Substitutions in a minibinder against a bacterial bis(5'-nucleosyl)-tetraphosphatase

The target was a bacterial bis(5'-nucleosyl)-tetraphosphatase (asymmetrical).

Target sequence: MIDSTNTKDEAFGIVPIWQHDGTYEFLLIQHHAGHWGFPKGHADPGEDALQTACREFVEETGIADYVVLDNVAFSEQYVFTRDGQRFDKTVVYYPALVRSSVVSCQADEIQNYAWLEFEAAIARLTFEGAKRVLTEVHQYLLDCQPS

Starting binder sequence: MTPREQVLELVRKYPEETRAIKREASEIGSGEGRFISLVEELEKFFRERGIPDEDLIELFREPFNKLIFEEIEKQ

Here is the predicted structure of the unmutated complex.
Amino acid sequence: MIDSTNTKDEAFGIVPIWQHDGTYEFLLIQHHAGHWGFPKGHADPGEDALQTACREFVEETGIADYVVLDNVAFSEQYVFTRDGQRFDKTVVYYPALVRSSVVSCQADEIQNYAWLEFEAAIARLTFEGAKRVLTEVHQYLLDCQPS
Amino acid sequence: MTPREQVLELVRKYPEETRAIKREASEIGSGEGRFISLVEELEKFFRERGIPDEDLIELFREPFNKLIFEEIEKQ
């Protein structure tokens, strides 16, 4: 079949936030492909977006004590090719406040990780899509702070 | 021979194939999409030629991944 529309691909993830001493730090991971971003993955059968994001987050980082800020979501989009076929990928992220920064990685998907404050996290993220997501999350957090 | 030496040797042995992969990935035209396409197709290429998945994860970690890309350009 000839179709000018790319195949759709959708993943769901968490932007992990650790608030301490009046500051925010964000968890970044290095994916197996070598780029830095956030924990994410594809839905298992029967999962909705949030269930997927949370399962992938726990599987990849071992962090189990957190609260998702599920009244907001942020996304990035890009096209990629696999086996000569084009995919339109969307990743939807939910911010989550962790109660502990202790990471216990399962190493076969995650090559490295870092907790970083906003400016350093922006610098470490490999691509603009994730930088925009983090910028929006950071602004959301600032807008929610009492004055 | 280390996995790092193996993949560099494969690039040298198959310069037209690896350059074609890089060229085709460049046709995507976006930073993340181009990078993911390049990595996915190179991993497939190396896997088909005997490099195990666990080594591929390590080989595409910075800074060594840049050496793979540079080797393709040198050919």

All structures and effects on binding described here were computed, and none was measured in a laboratory.

The first mutant changed the binder's Glu32 to Arg and Lys44 to Val, and predicted affinity fell sharply. Glu32 had rested against the target's Tyr78 and Phe127, near the like-charged Glu76, while Lys44 had formed a salt bridge with the target's Asp83. Valine could not keep that bridge, but the mutant had no reliable pose from which to judge either substitution. The starting design remained the current lead.

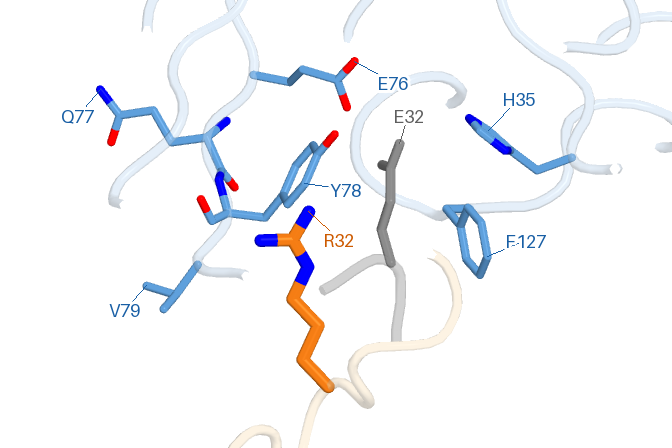
Glu32 to Arg laid onto the earlier pose near the target's Glu76, Tyr78 and Phe127, with the old side chain gray, the new one orange and target residues blue. The close-ups each come from a single predicted structure, whose polar contacts are dashed; the text counts only contacts that most of the models share.

After Ile36 to Glu, in the binder's third helix, predicted binding was on par with that of the current lead. Isoleucine had touched the target's Phe80. Glutamate kept that contact and added a hydrogen bond to Tyr78 and a salt bridge with Lys89. The cost of taking a charge out of water may have offset these new bonds. The substitution was set aside.

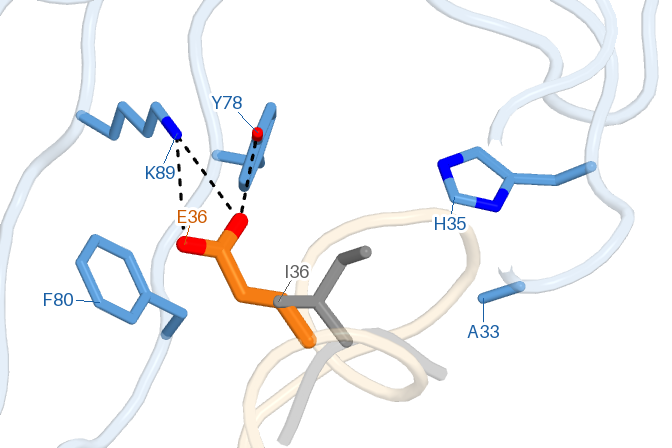
Ile36 to Glu among the target's Tyr78, Phe80 and Lys89.

Ile28 to Tyr with Arg61 to Leu appeared to impair binding severely. Ile28, in the binder's second helix, had leaned on the target's Val79, and the loop residue Arg61 on the target's Gln111. Tyrosine might have been too bulky, or leucine too nonpolar, but the complex could not be modelled with confidence. Neither was kept.

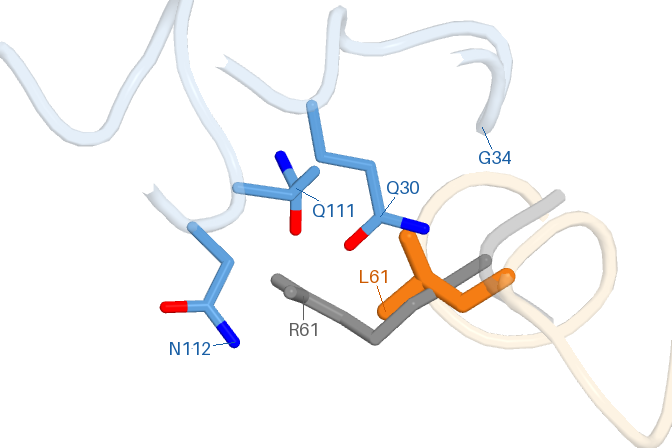
Arg61 to Leu near the target's Gln30, Gly34 and Gln111.

Next to the current lead, the mutant with Phe35 to Trp and Ile57 to Arg was predicted to bind worse. The binder's Phe35 had sat against the target's Ala33, His35 and Phe127. Tryptophan still touched the last two and hydrogen-bonded to the Ala33 backbone, while binder position 57 only grazed the target with either side chain. These contacts did not explain the decline, and the mutant was dropped.

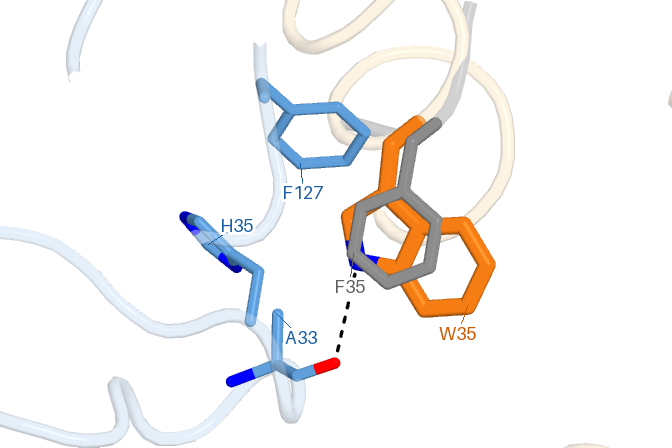
Phe35 to Trp beside the target's Ala33, His35 and Phe127.

With Phe35 to His and Ser37 to Lys, modelled affinity slipped. The histidine kept all of phenylalanine's partners and bonded to the backbone of the target's Ala33. Lysine, however, found no stable partner, whereas serine had hydrogen-bonded to the backbone of the target's Thr81. The binder's Ile36 and Glu41 also let go of the target's Phe80 and Asp83. A looser hold on that stretch may have been the cost, and the current lead stood.

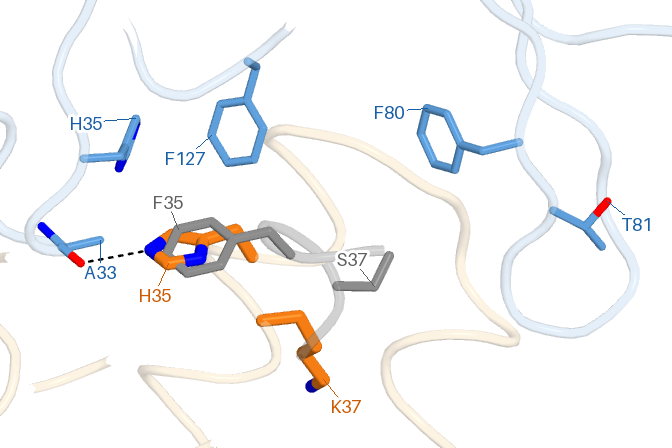
Phe35 to His and Ser37 to Lys with the target's Ala33, His35, Thr81 and Phe127.

Predicted binding after Gly31 to Glu and Glu43 to Asn was better than that of the current lead. Glycine had scarcely reached the target's Phe127, whereas glutamate lay against it. Asparagine gave up only a glancing contact with the target's His32. The added packing, or glutamate's greater tendency than glycine to form a helix, could have helped, though neither substitution was tested alone. This mutant became the current lead.

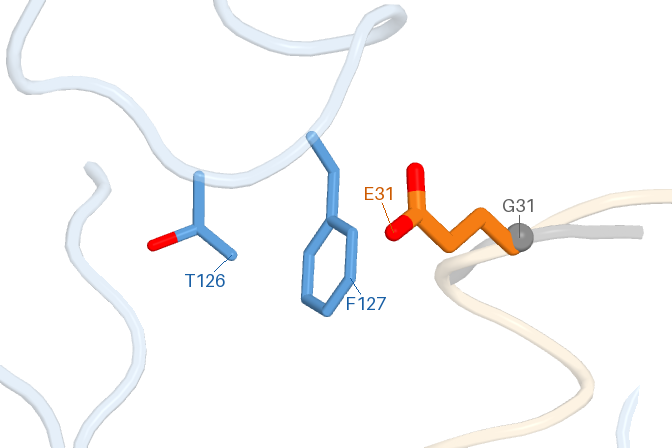
Gly31 to Glu beside the target's Thr126 and Phe127.

Glu24 to Arg together with Ile36 to Glu appeared to improve binding. Binder position 24 made no lasting contact before or after. Glu36 again bonded to the target's Tyr78 and Lys89, and it lay against both Tyr78 and Phe80. The binder's Ser37 and Glu41 gained hydrogen bonds to the target's Thr81, although some contacts with its His32, Asp83 and Gln111 faded. Since Glu36 alone had been neutral, the gain may have depended on Arg24 or on the previous pair of substitutions. Both changes were carried forward.

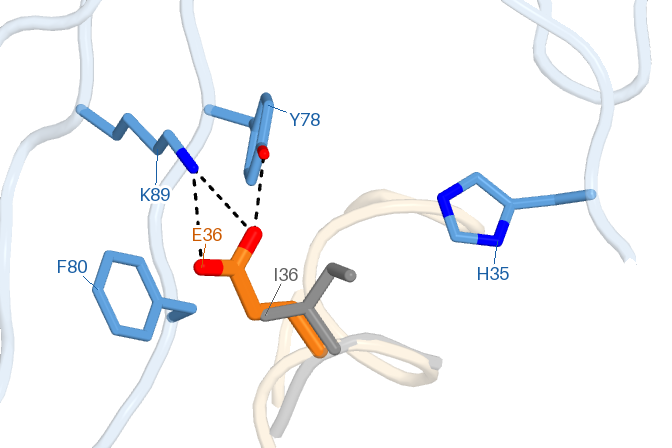
Ile36 to Glu with the target's His35, Tyr78, Phe80 and Lys89.

Compared with the current lead, the Ile28 to Thr mutant was predicted to bind better. Isoleucine had touched only the target's Val79, while threonine touched Phe80 as well. Both side chains branch close to the backbone, but threonine is smaller and may have let the helix settle more snugly on this strand. Here the gain could be assigned to a single substitution, and it joined the current lead.

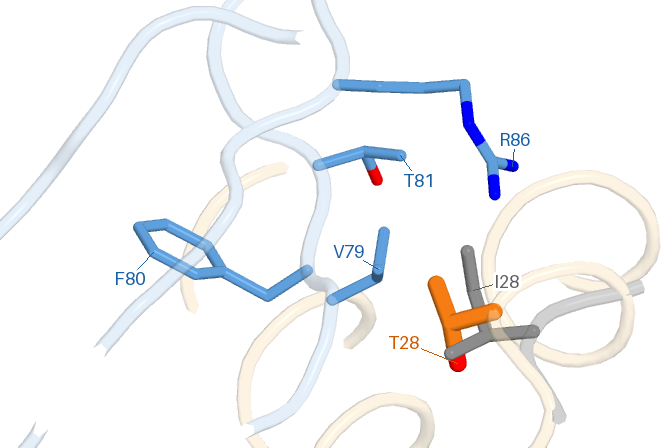
Ile28 to Thr near the target's Val79, Phe80 and Thr81.

When Thr28 to Ile was combined with Glu31 to Pro, predicted affinity dropped. The restored isoleucine lost the target's Phe80, and the binder's Glu41 traded its bond to the target's Thr81 for one to the Asp83 backbone. Proline still touched the target's Phe127. Undoing the preceding gain probably accounted for at least part of the decline, so proline's share was unclear. Thr28 and Glu31 stayed.

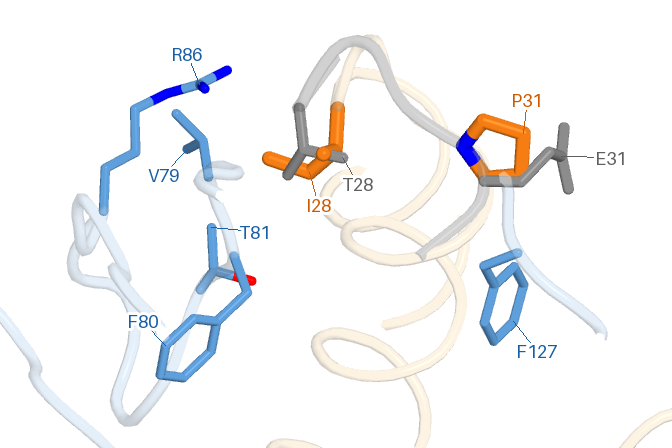
Thr28 to Ile and Glu31 to Pro with the target's Val79, Phe80 and Phe127.

Modelled binding after Glu32 to Asp and Glu41 to His was far worse than that of the current lead. The shorter aspartate kept the same target neighbors, including the like-charged Glu76. Histidine still touched the target's Thr81 and Arg82 but lacked glutamate's hydrogen bonds to Thr81 and the Gly84 backbone. Binder residues 28, 35 and 36 each lost a contact too, suggesting that the whole face fitted less well. The pair was discarded.

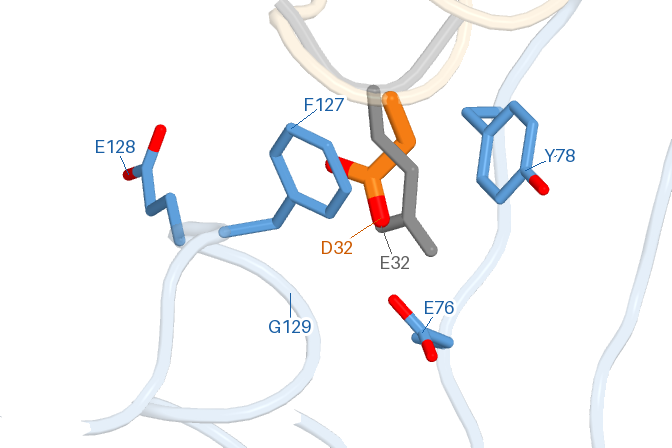
Glu32 to Asp near the target's Glu76, Tyr78 and Phe127.

Arg24 to Ser with Phe35 to Ala appeared to weaken binding. Arginine had only brushed the target's Thr81, and serine made no consistent contact. Alanine kept the target's Phe127 but could not reach Ala33 or His35, and the binder's Thr28, Glu36 and Ser37 also lost contacts. Removing the ring probably left a gap, although the serine may have contributed. Neither was retained.

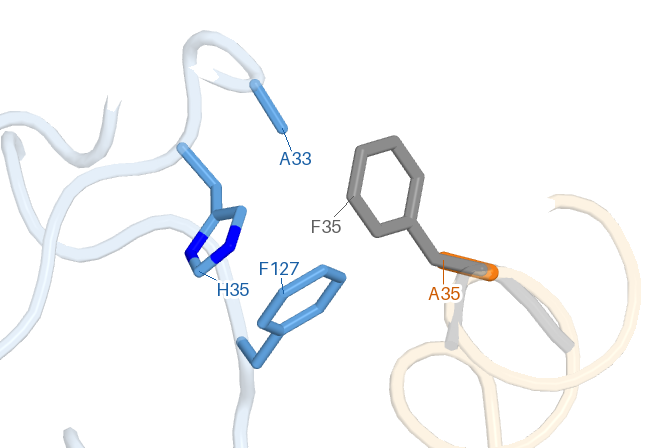
Phe35 to Ala beside the target's Ala33, His35 and Phe127.

Against the current lead, the mutant with Glu32 to Leu and Glu40 to Arg was predicted to bind worse. Leucine preserved contact with the target's Tyr78 and Phe127 and removed the negative charge near Glu76. Arginine, like the glutamate before it, lay on the target's Phe80 and Arg82, but it brought a positive charge close to Arg82 and Lys89. That repulsion plausibly outweighed any relief at binder position 32. The current lead was unchanged.

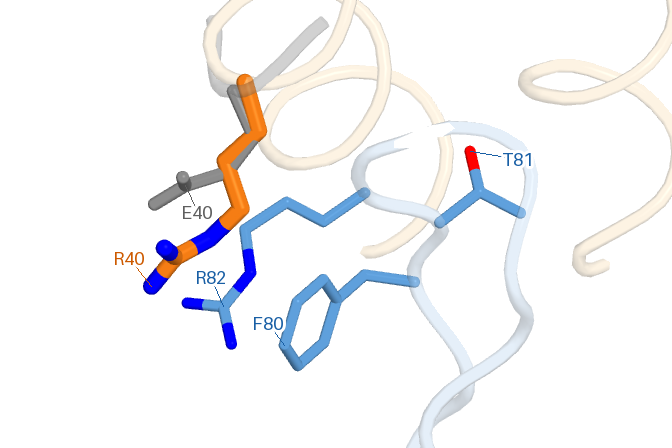
Glu40 to Arg near the target's Phe80, Thr81 and Arg82.

Where Glu32 to His and Phe60 to His were made, computed affinity fell steeply. The binder's new His32 stayed against the target's Tyr78 and Phe127 and hydrogen-bonded to Tyr78, while its His60 touched Ala33, which phenylalanine had hardly reached. Yet the binder's Thr28 lost the target's Phe80, and Ser37 and Glu41 each lost a bond to Thr81. The local gains may have come at the expense of the overall fit, and both were left behind.

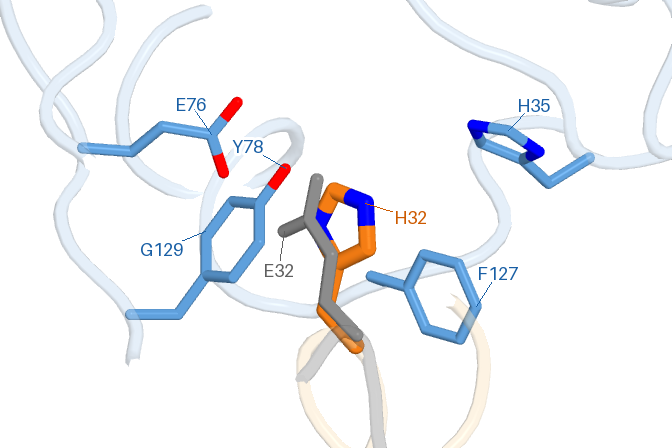
Glu32 to His among the target's Glu76, Tyr78 and Phe127.

Predicted binding after Gly33 to Ser and Glu36 to Trp was much poorer than that of the current lead. Glycine had only skimmed target residues 78 to 80, and serine added a hydrogen bond to the Val79 backbone. Tryptophan touched the target's His35, Tyr78 and Phe80 but gave up the bonds to Tyr78 and Lys89. The binder's Thr28 lost both its partners, as though the added bulk had pushed the proteins apart. The mutant was not kept.

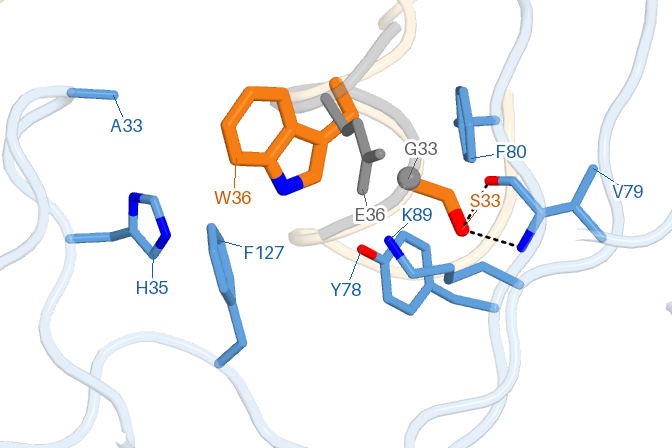
Gly33 to Ser and Glu36 to Trp with the target's Tyr78, Val79, Phe80 and Lys89.

Glu40 to Pro with Arg61 to Ser appeared to impair binding greatly. Proline kept the target's Arg82 but lost Phe80, and it may have distorted the helix, having no backbone NH to donate. Arg61 had by now hydrogen-bonded to the target's His32, which serine hardly reached, and the binder's neighboring Glu62 lost its backbone bond to that histidine. With both regions disturbed, either substitution could have been responsible. Both were dropped.

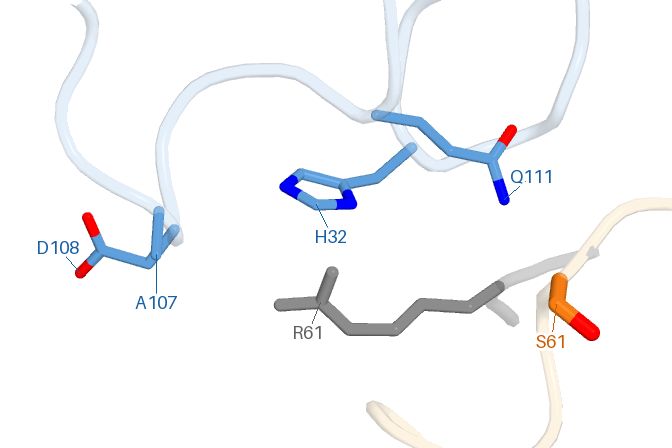
Arg61 to Ser near the target's His32, Asp108 and Gln111.

Next to the current lead, the mutant with Glu27 to Ala and Val39 to Thr was predicted to bind better. Binder position 27 only grazed the target's Arg86 in either form, and position 39 had no regular contact. Elsewhere, the binder's Arg24 came to rest on the target's Gly84, and its Glu32 gained a hydrogen bond to Tyr78. The benefit was presumably indirect, perhaps through the seating of the helices. This mutant became the current lead.

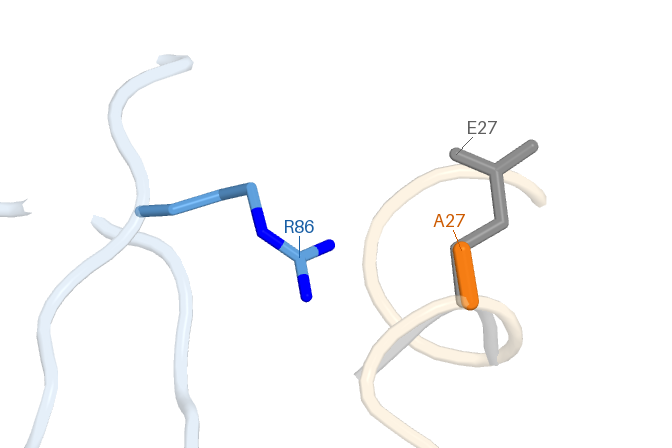
Glu27 to Ala near the target's Arg86.

With Glu36 to Leu and Glu41 to Pro, predicted affinity plunged, and no trustworthy pose emerged. Glu36 had bonded to the target's Tyr78 and Lys89, and Glu41 to its Thr81 and Gly84, and neither new side chain could do the same. Since isoleucine had been tolerated at binder position 36, the proline within the helix was the likelier cause, though this was not isolated. The current lead stayed.

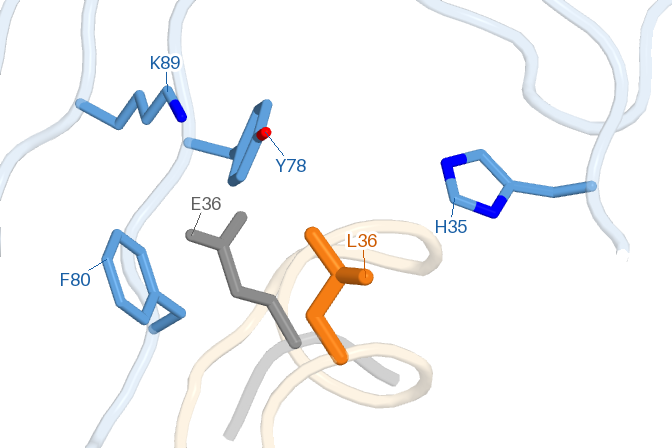
Glu36 to Leu with the target's Tyr78, Phe80 and Lys89.

The best design overall carried Glu24 to Arg, Glu27 to Ala, Ile28 to Thr, Gly31 to Glu, Ile36 to Glu, Val39 to Thr and Glu43 to Asn. It had a confidently modelled interface and was predicted to bind far better than the starting design.

Final binder sequence: MTPREQVLELVRKYPEETRAIKRRASATGSEEGRFESLTEELNKFFRERGIPDEDLIELFREPFNKLIFEEIEKQ

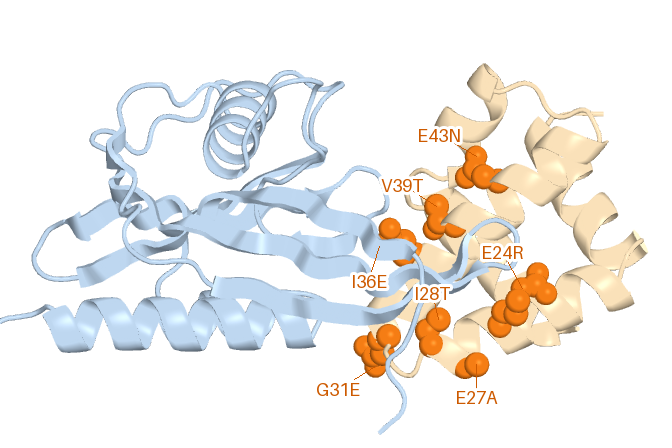
The final complex, with the target pale blue, the binder pale orange and side chains that differ from the start as orange spheres.

The predictions favored a binder whose third helix lay along target residues 78 to 84 and also covered Phe127. At binder position 28, threonine suited the target's Val79 and Phe80 better than isoleucine did, the only gain traced to one substitution. The favored helix had Glu31, Glu32 and Phe35 against the target's Phe127, with Phe35 also reaching Ala33 and His35. Every mutant that replaced Glu32 or Phe35 fared worse, although each carried a second change.

The favored polar contacts paired the binder's Glu36 with the target's Tyr78 and Lys89, Ser37 and Glu41 with Thr81, and Lys44 with Asp83, while an acidic Glu40 lay beside Arg82. Farther along, the binder's Arg61, Glu62 and Asn65 held the target's loop at His32 and Ala33. On the evidence of paired substitutions, the predictions argued against proline at binder positions 40 and 41, a positive charge at 40, added bulk at 28, 33 or 36, and trading existing bonds to the target's Thr81 for new ones elsewhere.